# Substitutions in a minibinder against the hemocin immunity protein

The binder covers a largely hydrophobic surface of the hemocin immunity protein from Avibacterium. Helices, strands and loops of the target all contribute to this patch, which is rich in phenylalanine and tyrosine and also includes a few charged residues.

Target sequence: MLALFFNDMGVPGTFLPYIERGVFRCNYLVLVSQDKQTPIELGAFILFRPVHQKYAVQLEQLLKKSIGHFDPMVEREIGKLLGYQEEDISLYINNCKKELRQA

Starting design, a helical minibinder of 92 residues: LSETRRFVEELRELIEESREGPGYRTSFRAQELAARFSGTPLLRELSSAVVMVAAMMPSKLEELADELEAAAGDEEKARAVAQRFIDPVLES

In silico complex, binder last:
């Protein structure tokens, strides 16, 4: 299971001792949308246990696909990696679909 | 109302808002809640548990809120709830 934090709040201080002890690792990346009309640049921290390194790499790739582009399958996989229940993931995805249809 | 009961009310609002707001930002809202409830050692322990659970096991947040509500008015019980929910975060 993985945690995601954005640059506006950063990683909560409650996690810092565990990062220093190696209980968690933390990767930082900058997400940039490919759409010049709606440029997005967003800093993200991914917090994970070392045994989950492979899943952290998967999350990084999914986030790169997600920025500035709605794909229900990508969003579902992100939600699973972050530990959300399927019901909450489906609710979020369905709300996004409704908003895109009405735009 | 006890400070724990007030905290739980705000936590339930956070959970509901996270279902309707931008996806996967429960941890962001938890940090905002923690900033508002940091005035006592008890509140710091409870808000730390919420921050950690929201970040690593968001599907458990409603269960945490239920158990903290049941422990309202009993600081030792509320701390025990918080610790019990943190333990799986550190092991998962």

All structures and outcomes here come from computation, with no affinity measured. Each candidate is made from the best design so far, called the reference, and compared with it. A substitution is carried forward only if it improves on the reference.

## Ser59Ala

Ser59Ala, in binder helix 4, is predicted to be harmless, though it brings no gain and is not kept. Serine rests against the target's Gln85. Alanine does the same, and its backbone adds a hydrogen bond to the backbone of target Gly83. The serine hydroxyl therefore appears dispensable.

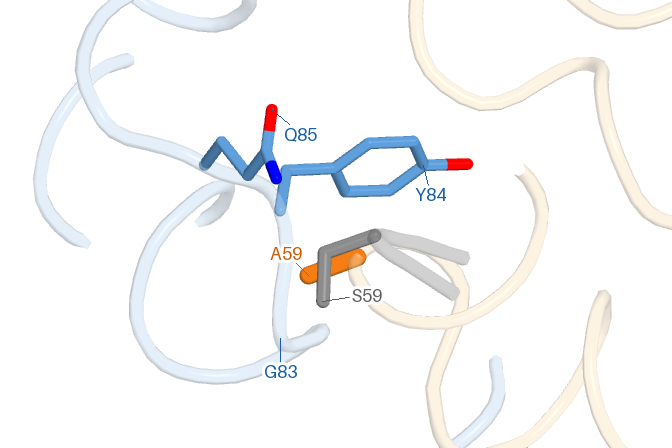
Ser59Ala is shown with the old side chain in gray, the new one in orange, and target Gly83, Tyr84 and Gln85 in blue. Dashes in these pictures mark polar contacts in a single prediction; only those that persist from model to model count as bonds in the text.

## Thr26Tyr

With Thr26Tyr in helix 2, the model finds the candidate about as likely to bind as the reference. Threonine both touches and hydrogen-bonds to target Tyr84. The longer tyrosine still touches that residue but hydrogen-bonds to target Asp88 instead, while binder Tyr24 loses contact with target Ile78. This looks like an even trade, and threonine stays.

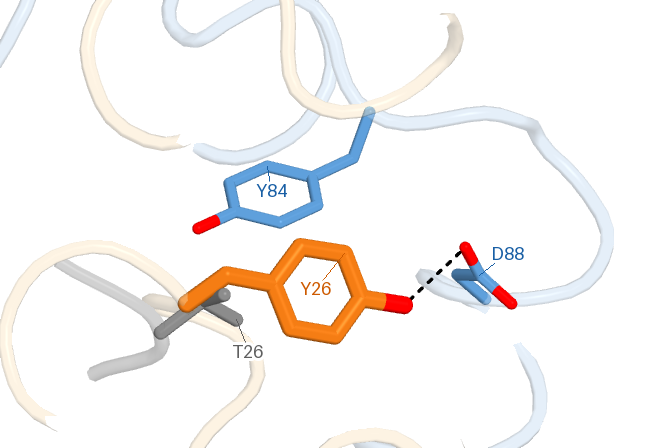
Thr26Tyr is shown beside target Tyr84 and Asp88.

## Ala55Met

Ala55Met, in helix 3, is predicted to be very harmful. The alanine methyl group sits against the target's Phe5 and Phe15, whereas with methionine the model cannot place the binder reliably. Methionine usually suits aromatic neighbours, so the likely problem is a lack of room for it.

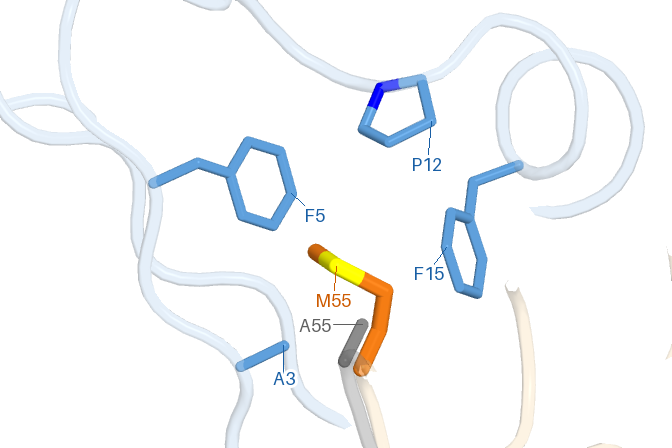
Ala55Met appears among target Ala3, Phe5, Pro12 and Phe15.

## Arg25Glu

Reversing a charge in helix 2 with Arg25Glu makes the design less likely to bind, by the model. Arginine forms a salt bridge with target Asp8, while glutamate finds no lasting partner and is plausibly repelled by that acid.

The preceding binder loop also changes its contacts. Its Tyr24 lets go of target Glu75, Ile78 and Gly79 and meets Phe6. New contacts from binder Pro22 to target Tyr92 and from binder Gly23 to target Tyr84 apparently do not compensate.

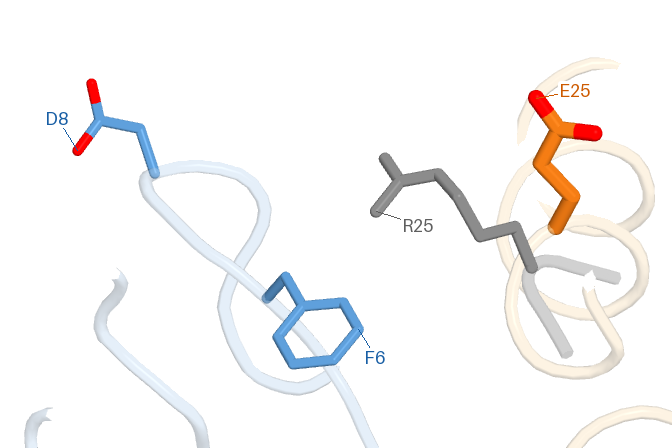
Arg25Glu is drawn with target Phe6 and Asp8.

## Leu90Tyr

The helix 5 substitution Leu90Tyr is predicted to be harmful. Leucine lies against target Tyr18 and Phe24, and its backbone hydrogen-bonds to target Arg49. Tyrosine keeps only the Tyr18 contact, which suggests that a flat, rigid ring fits this spot less well than a branched aliphatic side chain.

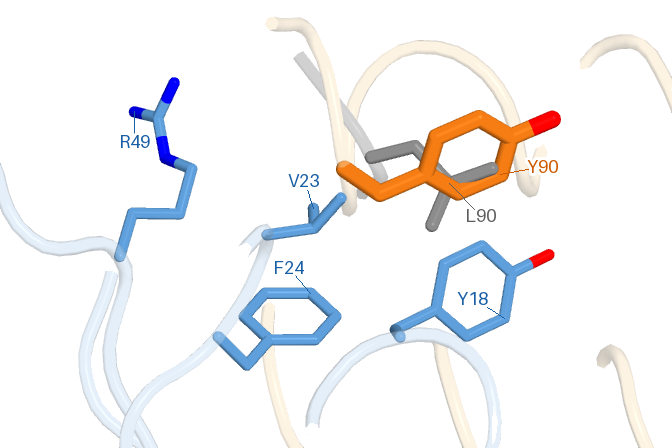
Leu90Tyr is shown near target Tyr18, Val23, Phe24 and Arg49.

## Glu91Phe

Glu91Phe, one residue further along helix 5, comes out as harmless in the prediction and leaves the reference unchanged. Glutamate and phenylalanine each only graze target Arg49. Such a marginal role probably explains why an acid can give way to an aromatic ring with so little effect.

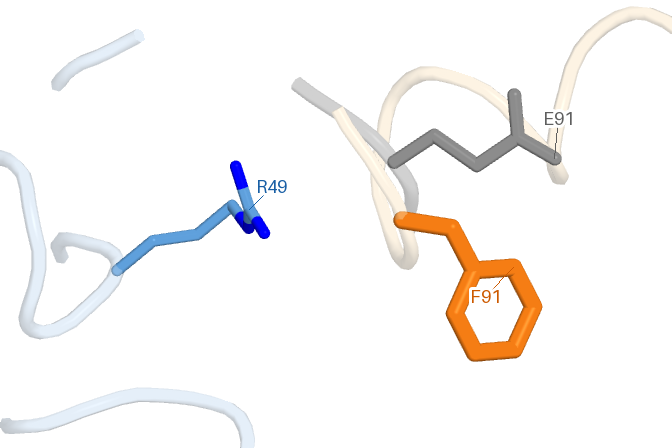
Glu91Phe appears with target Arg49.

## Ala55Thr

By the model, Ala55Thr leaves the design less likely to bind. Threonine retains alanine's contacts with target Phe5 and Phe15, and binder Met56 now reaches target Leu47. However, binder Tyr24 loses its hydrogen bond to the target's Glu75 backbone and its packing against Ile78 and Gly79. Accommodating a larger, branched side chain may shift the binder enough to loosen another part of the interface.

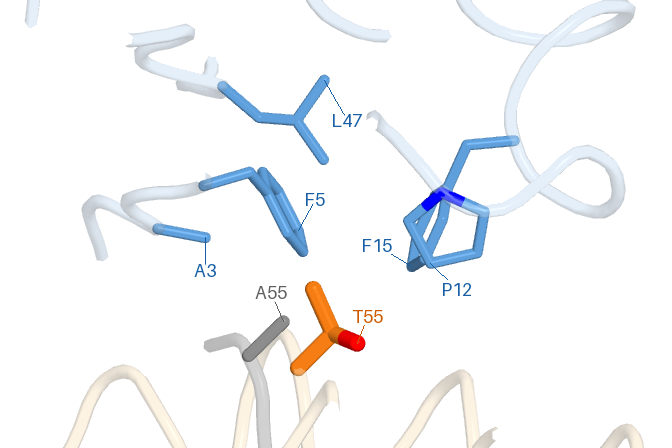
Ala55Thr is drawn among target Ala3, Phe5, Pro12, Phe15 and Leu47.

## Met56Glu

Met56Glu, in helix 3, is predicted to be severely harmful. Methionine nestles among the target's Met1, Ala3, Phe15 and Phe24, and the glutamate candidate yields no trustworthy bound arrangement. A carboxylate entering this nonpolar cluster would shed water with little to replace it, a likely reason for the large loss.

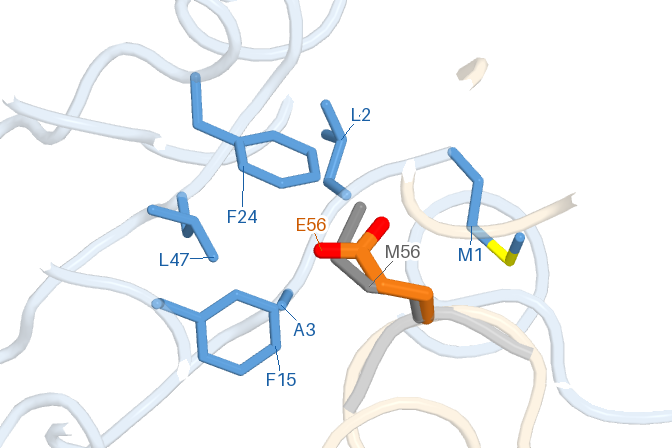
Met56Glu is laid onto the reference's pose, with target Met1, Leu2, Ala3, Phe15, Phe24 and Leu47.

## Ala55Val

The candidate carrying Ala55Val is far less likely to bind, according to the model. Where alanine fits against target Phe5 and Phe15, valine leaves the binder's placement uncertain. Methionine, threonine and valine differ in shape or polarity, but all are larger than alanine, so crowding is the simplest shared explanation. The contacts do not show why valine fares worse than the similarly sized threonine.

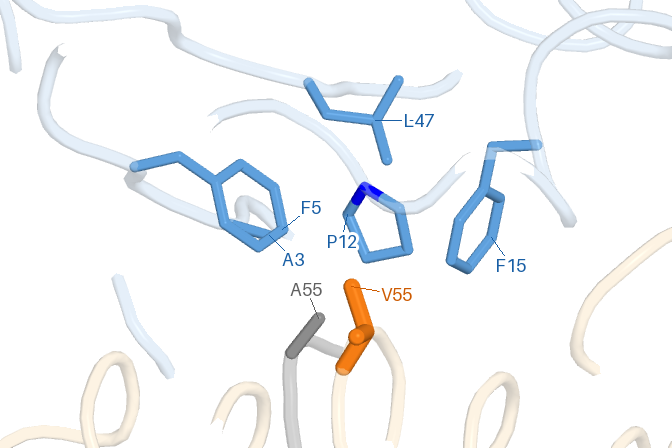
Ala55Val is shown with target Ala3, Phe5, Pro12, Phe15 and Leu47.

## Val89Glu

Val89Glu, in helix 5, is predicted to be strongly harmful. Valine only brushes target Phe24, and glutamate only brushes target Arg49. The more telling change is next door, where binder Leu90 comes away from target Tyr18 and Phe24. Binder Pro22 and Gly23 gain contacts, seemingly too little to offset this. Valine may help hold the helix where Leu90 can reach the target.

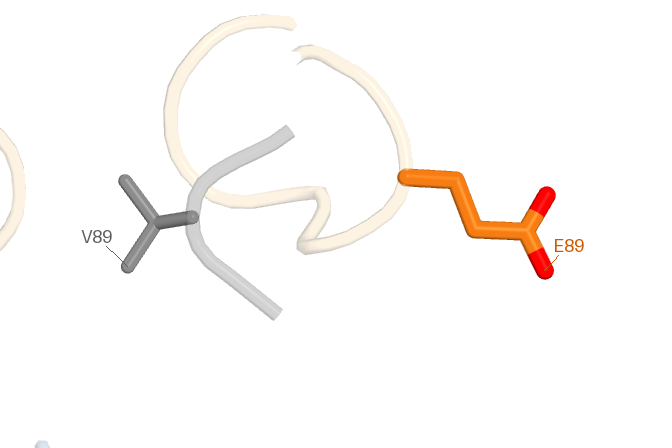
Val89Glu is shown with the old binder laid onto the new pose and no target residue close enough to draw.

## Val89Arg

The opposite charge, Val89Arg, makes binding much less likely in the model. Arginine has no persistent target contact, and binder Leu90 again leaves target Tyr18 and Phe24. Binder Ser27 also stops packing against target Phe5, although binder Glu20, Pro22 and Gly23 pick up contacts. Since both charges do large damage, the loss of a compact hydrophobic residue probably matters more than the sign of the charge.

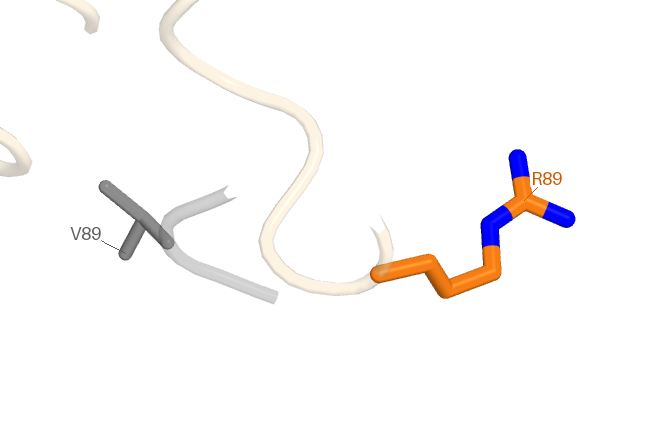
Val89Arg appears with the old binder superimposed on the new pose and no target residue within drawing range.

## Tyr24Arg

Tyr24Arg, in the loop before helix 2, is predicted to be harmless but no improvement, so tyrosine stays. Tyrosine hydrogen-bonds to the target's Glu75 backbone and sits among its Ile78, Gly79, Leu82, Tyr84 and Tyr92. Arginine instead forms a salt bridge with Glu75 and a hydrogen bond to Tyr92. Binder Glu20, Pro22 and Gly23 also engage target Asn95, Tyr92 and Tyr84, respectively. These mostly polar gains seem to balance the lost aromatic packing.

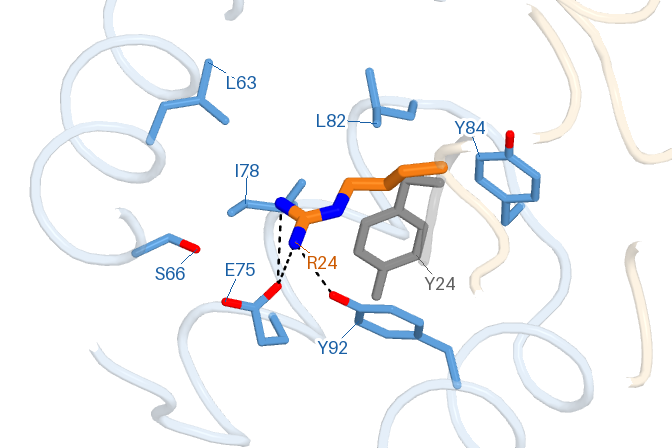
Tyr24Arg is drawn with target Leu63, Ser66, Glu75, Ile78, Leu82, Tyr84 and Tyr92.

## Pro58Asp

The model predicts Pro58Asp, in helix 4, to be harmful. Proline fits against target Leu82, Gly83 and Tyr84, whereas aspartate hardly reaches Tyr84. The salt bridge from binder Arg19 to target Asp88 also disappears, as do the contacts of binder Tyr24 with target Ile78 and binder Ser59 with target Gln85. This uncharged stretch of the target presumably suits a nonpolar ring better than a carboxylate.

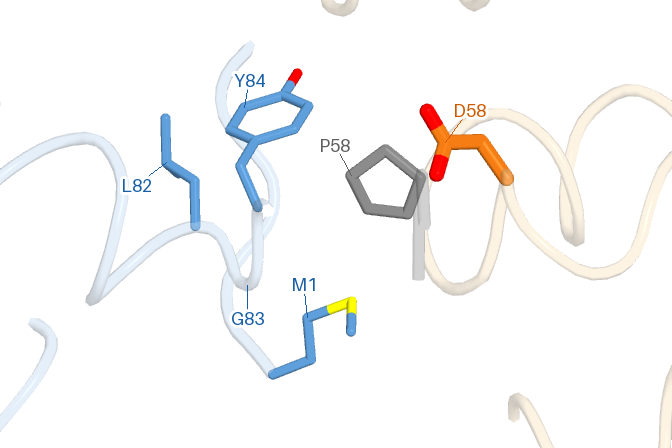
Pro58Asp is shown beside target Met1, Leu82, Gly83 and Tyr84.

## Leu90Met

Leu90Met gives a candidate that is less likely to bind, by the model. Methionine preserves the packing against target Tyr18 and Phe24, and the backbone of binder Gly23 gains a hydrogen bond to target Tyr84. As with tyrosine at position 90, however, the backbone hydrogen bond to target Arg49 is lost. Leucine's shape may be what positions the backbone for that bond.

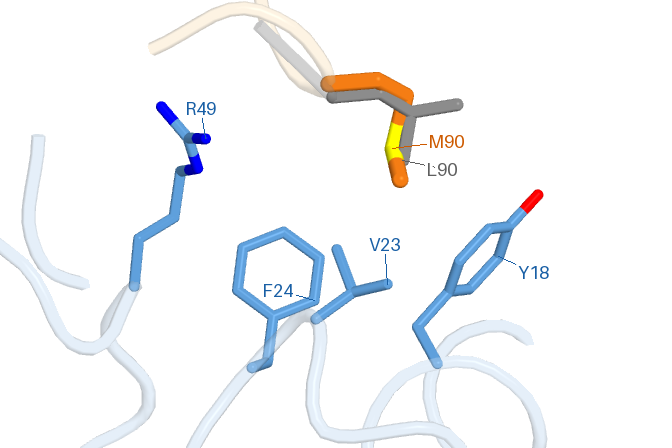
Leu90Met appears near target Tyr18, Val23, Phe24 and Arg49.

## Pro88Leu

Pro88Leu, in helix 5, is predicted to be helpful, and this candidate becomes the reference. Neither proline nor leucine makes sustained contact with the target, so the contacts do not explain the gain. Proline lacks the amide hydrogen needed for regular helical hydrogen bonding, and replacing it may steady the helix that carries binder Val89 and Leu90.

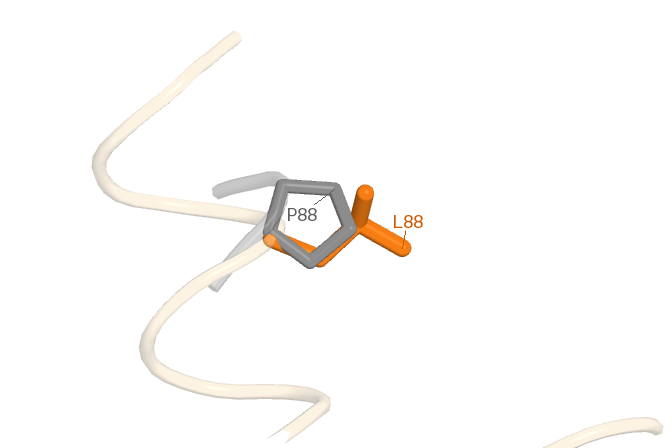
Pro88Leu is shown with no target residue near enough to include.

## Gln31Lys

Added to the reference that now carries Leu88, Gln31Lys in helix 2 is predicted to be harmful. Glutamine lies against target Met9 and Pro12. Lysine keeps the Met9 contact and hydrogen-bonds to its backbone, and binder Ser27 also reaches Met9, but the Pro12 contact is gone. A hydrogen bond from a flexible, charged side chain may be worth less here than the packing it replaces.

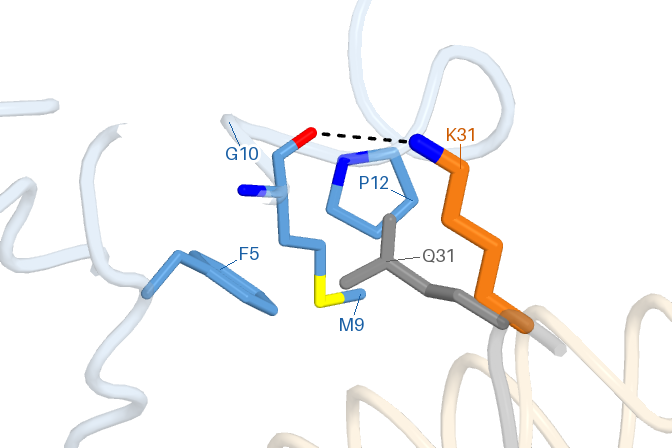
Gln31Lys is drawn with target Phe5, Met9, Gly10 and Pro12.

## Phe28Arg

With Phe28Arg in helix 2, the design is far more likely to bind, by the model, and the substitution is kept alongside Pro88Leu. Phenylalanine touches only target Met9. Arginine maintains that contact and adds a salt bridge to target Asp8, and its hydrocarbon stem and charged tip seem well matched to these adjacent residues. Elsewhere, binder Arg19 gains packing against target Leu91, and the backbones of binder Arg19 and Gly21 hydrogen-bond to target Asn95, which may also contribute.

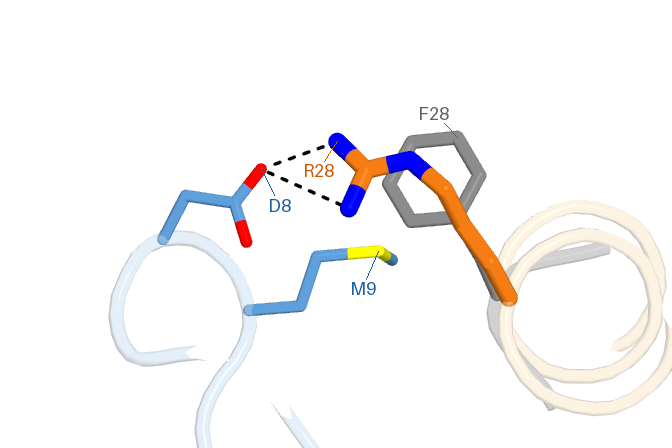
Phe28Arg is shown beside target Asp8 and Met9.

## The design with Pro88Leu and Phe28Arg

The best design overall combines Pro88Leu and Phe28Arg. The model is confident in its interface and finds it far more likely to bind than the starting design.

Final sequence: LSETRRFVEELRELIEESREGPGYRTSRRAQELAARFSGTPLLRELSSAVVMVAAMMPSKLEELADELEAAAGDEEKARAVAQRFIDLVLES

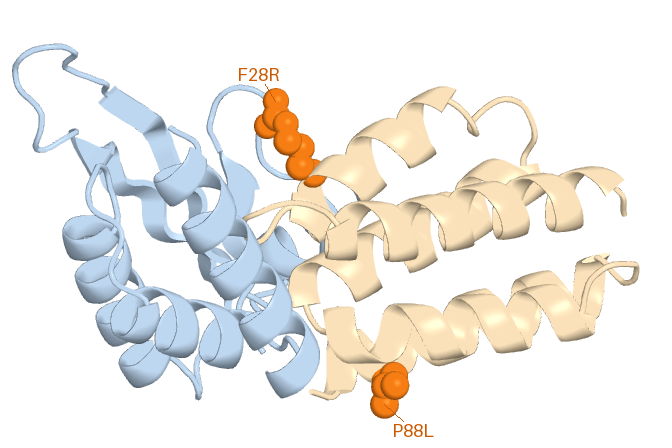
The whole final complex is shown with the target in pale blue, the binder in pale orange, and the side chains from Phe28Arg and Pro88Leu as orange spheres.

## What this target wants from a binder

The predictions favor closely fitted nonpolar side chains over the target's Phe5, Phe15, Tyr18 and Phe24. On the binder, that means a small alanine at 55, a hydrophobic methionine at 56 and leucine at 90. Valine at 89 and leucine in place of proline at 88 are also favored, probably for supporting helix 5.

Around target Leu82 and Tyr84, the modelled interface rests on binder Pro58 and Tyr24, although arginine at 24 does about as well through polar contacts. Near the target's acids, the best design places arginines, with Arg19 meeting Asp88 and Arg28 meeting Asp8, whose partner in the starting design is Arg25. Glutamine is preferred to lysine at binder position 31, while positions 26, 59 and 91 each tolerate the substitution tried.

The predictions argue against extra bulk at binder position 55, an acid at 25, 56 or 58, either charge at 89, and tyrosine or methionine at 90. They favor preserving the hydrophobic fit and adding a complementary charge where the existing packing can be kept.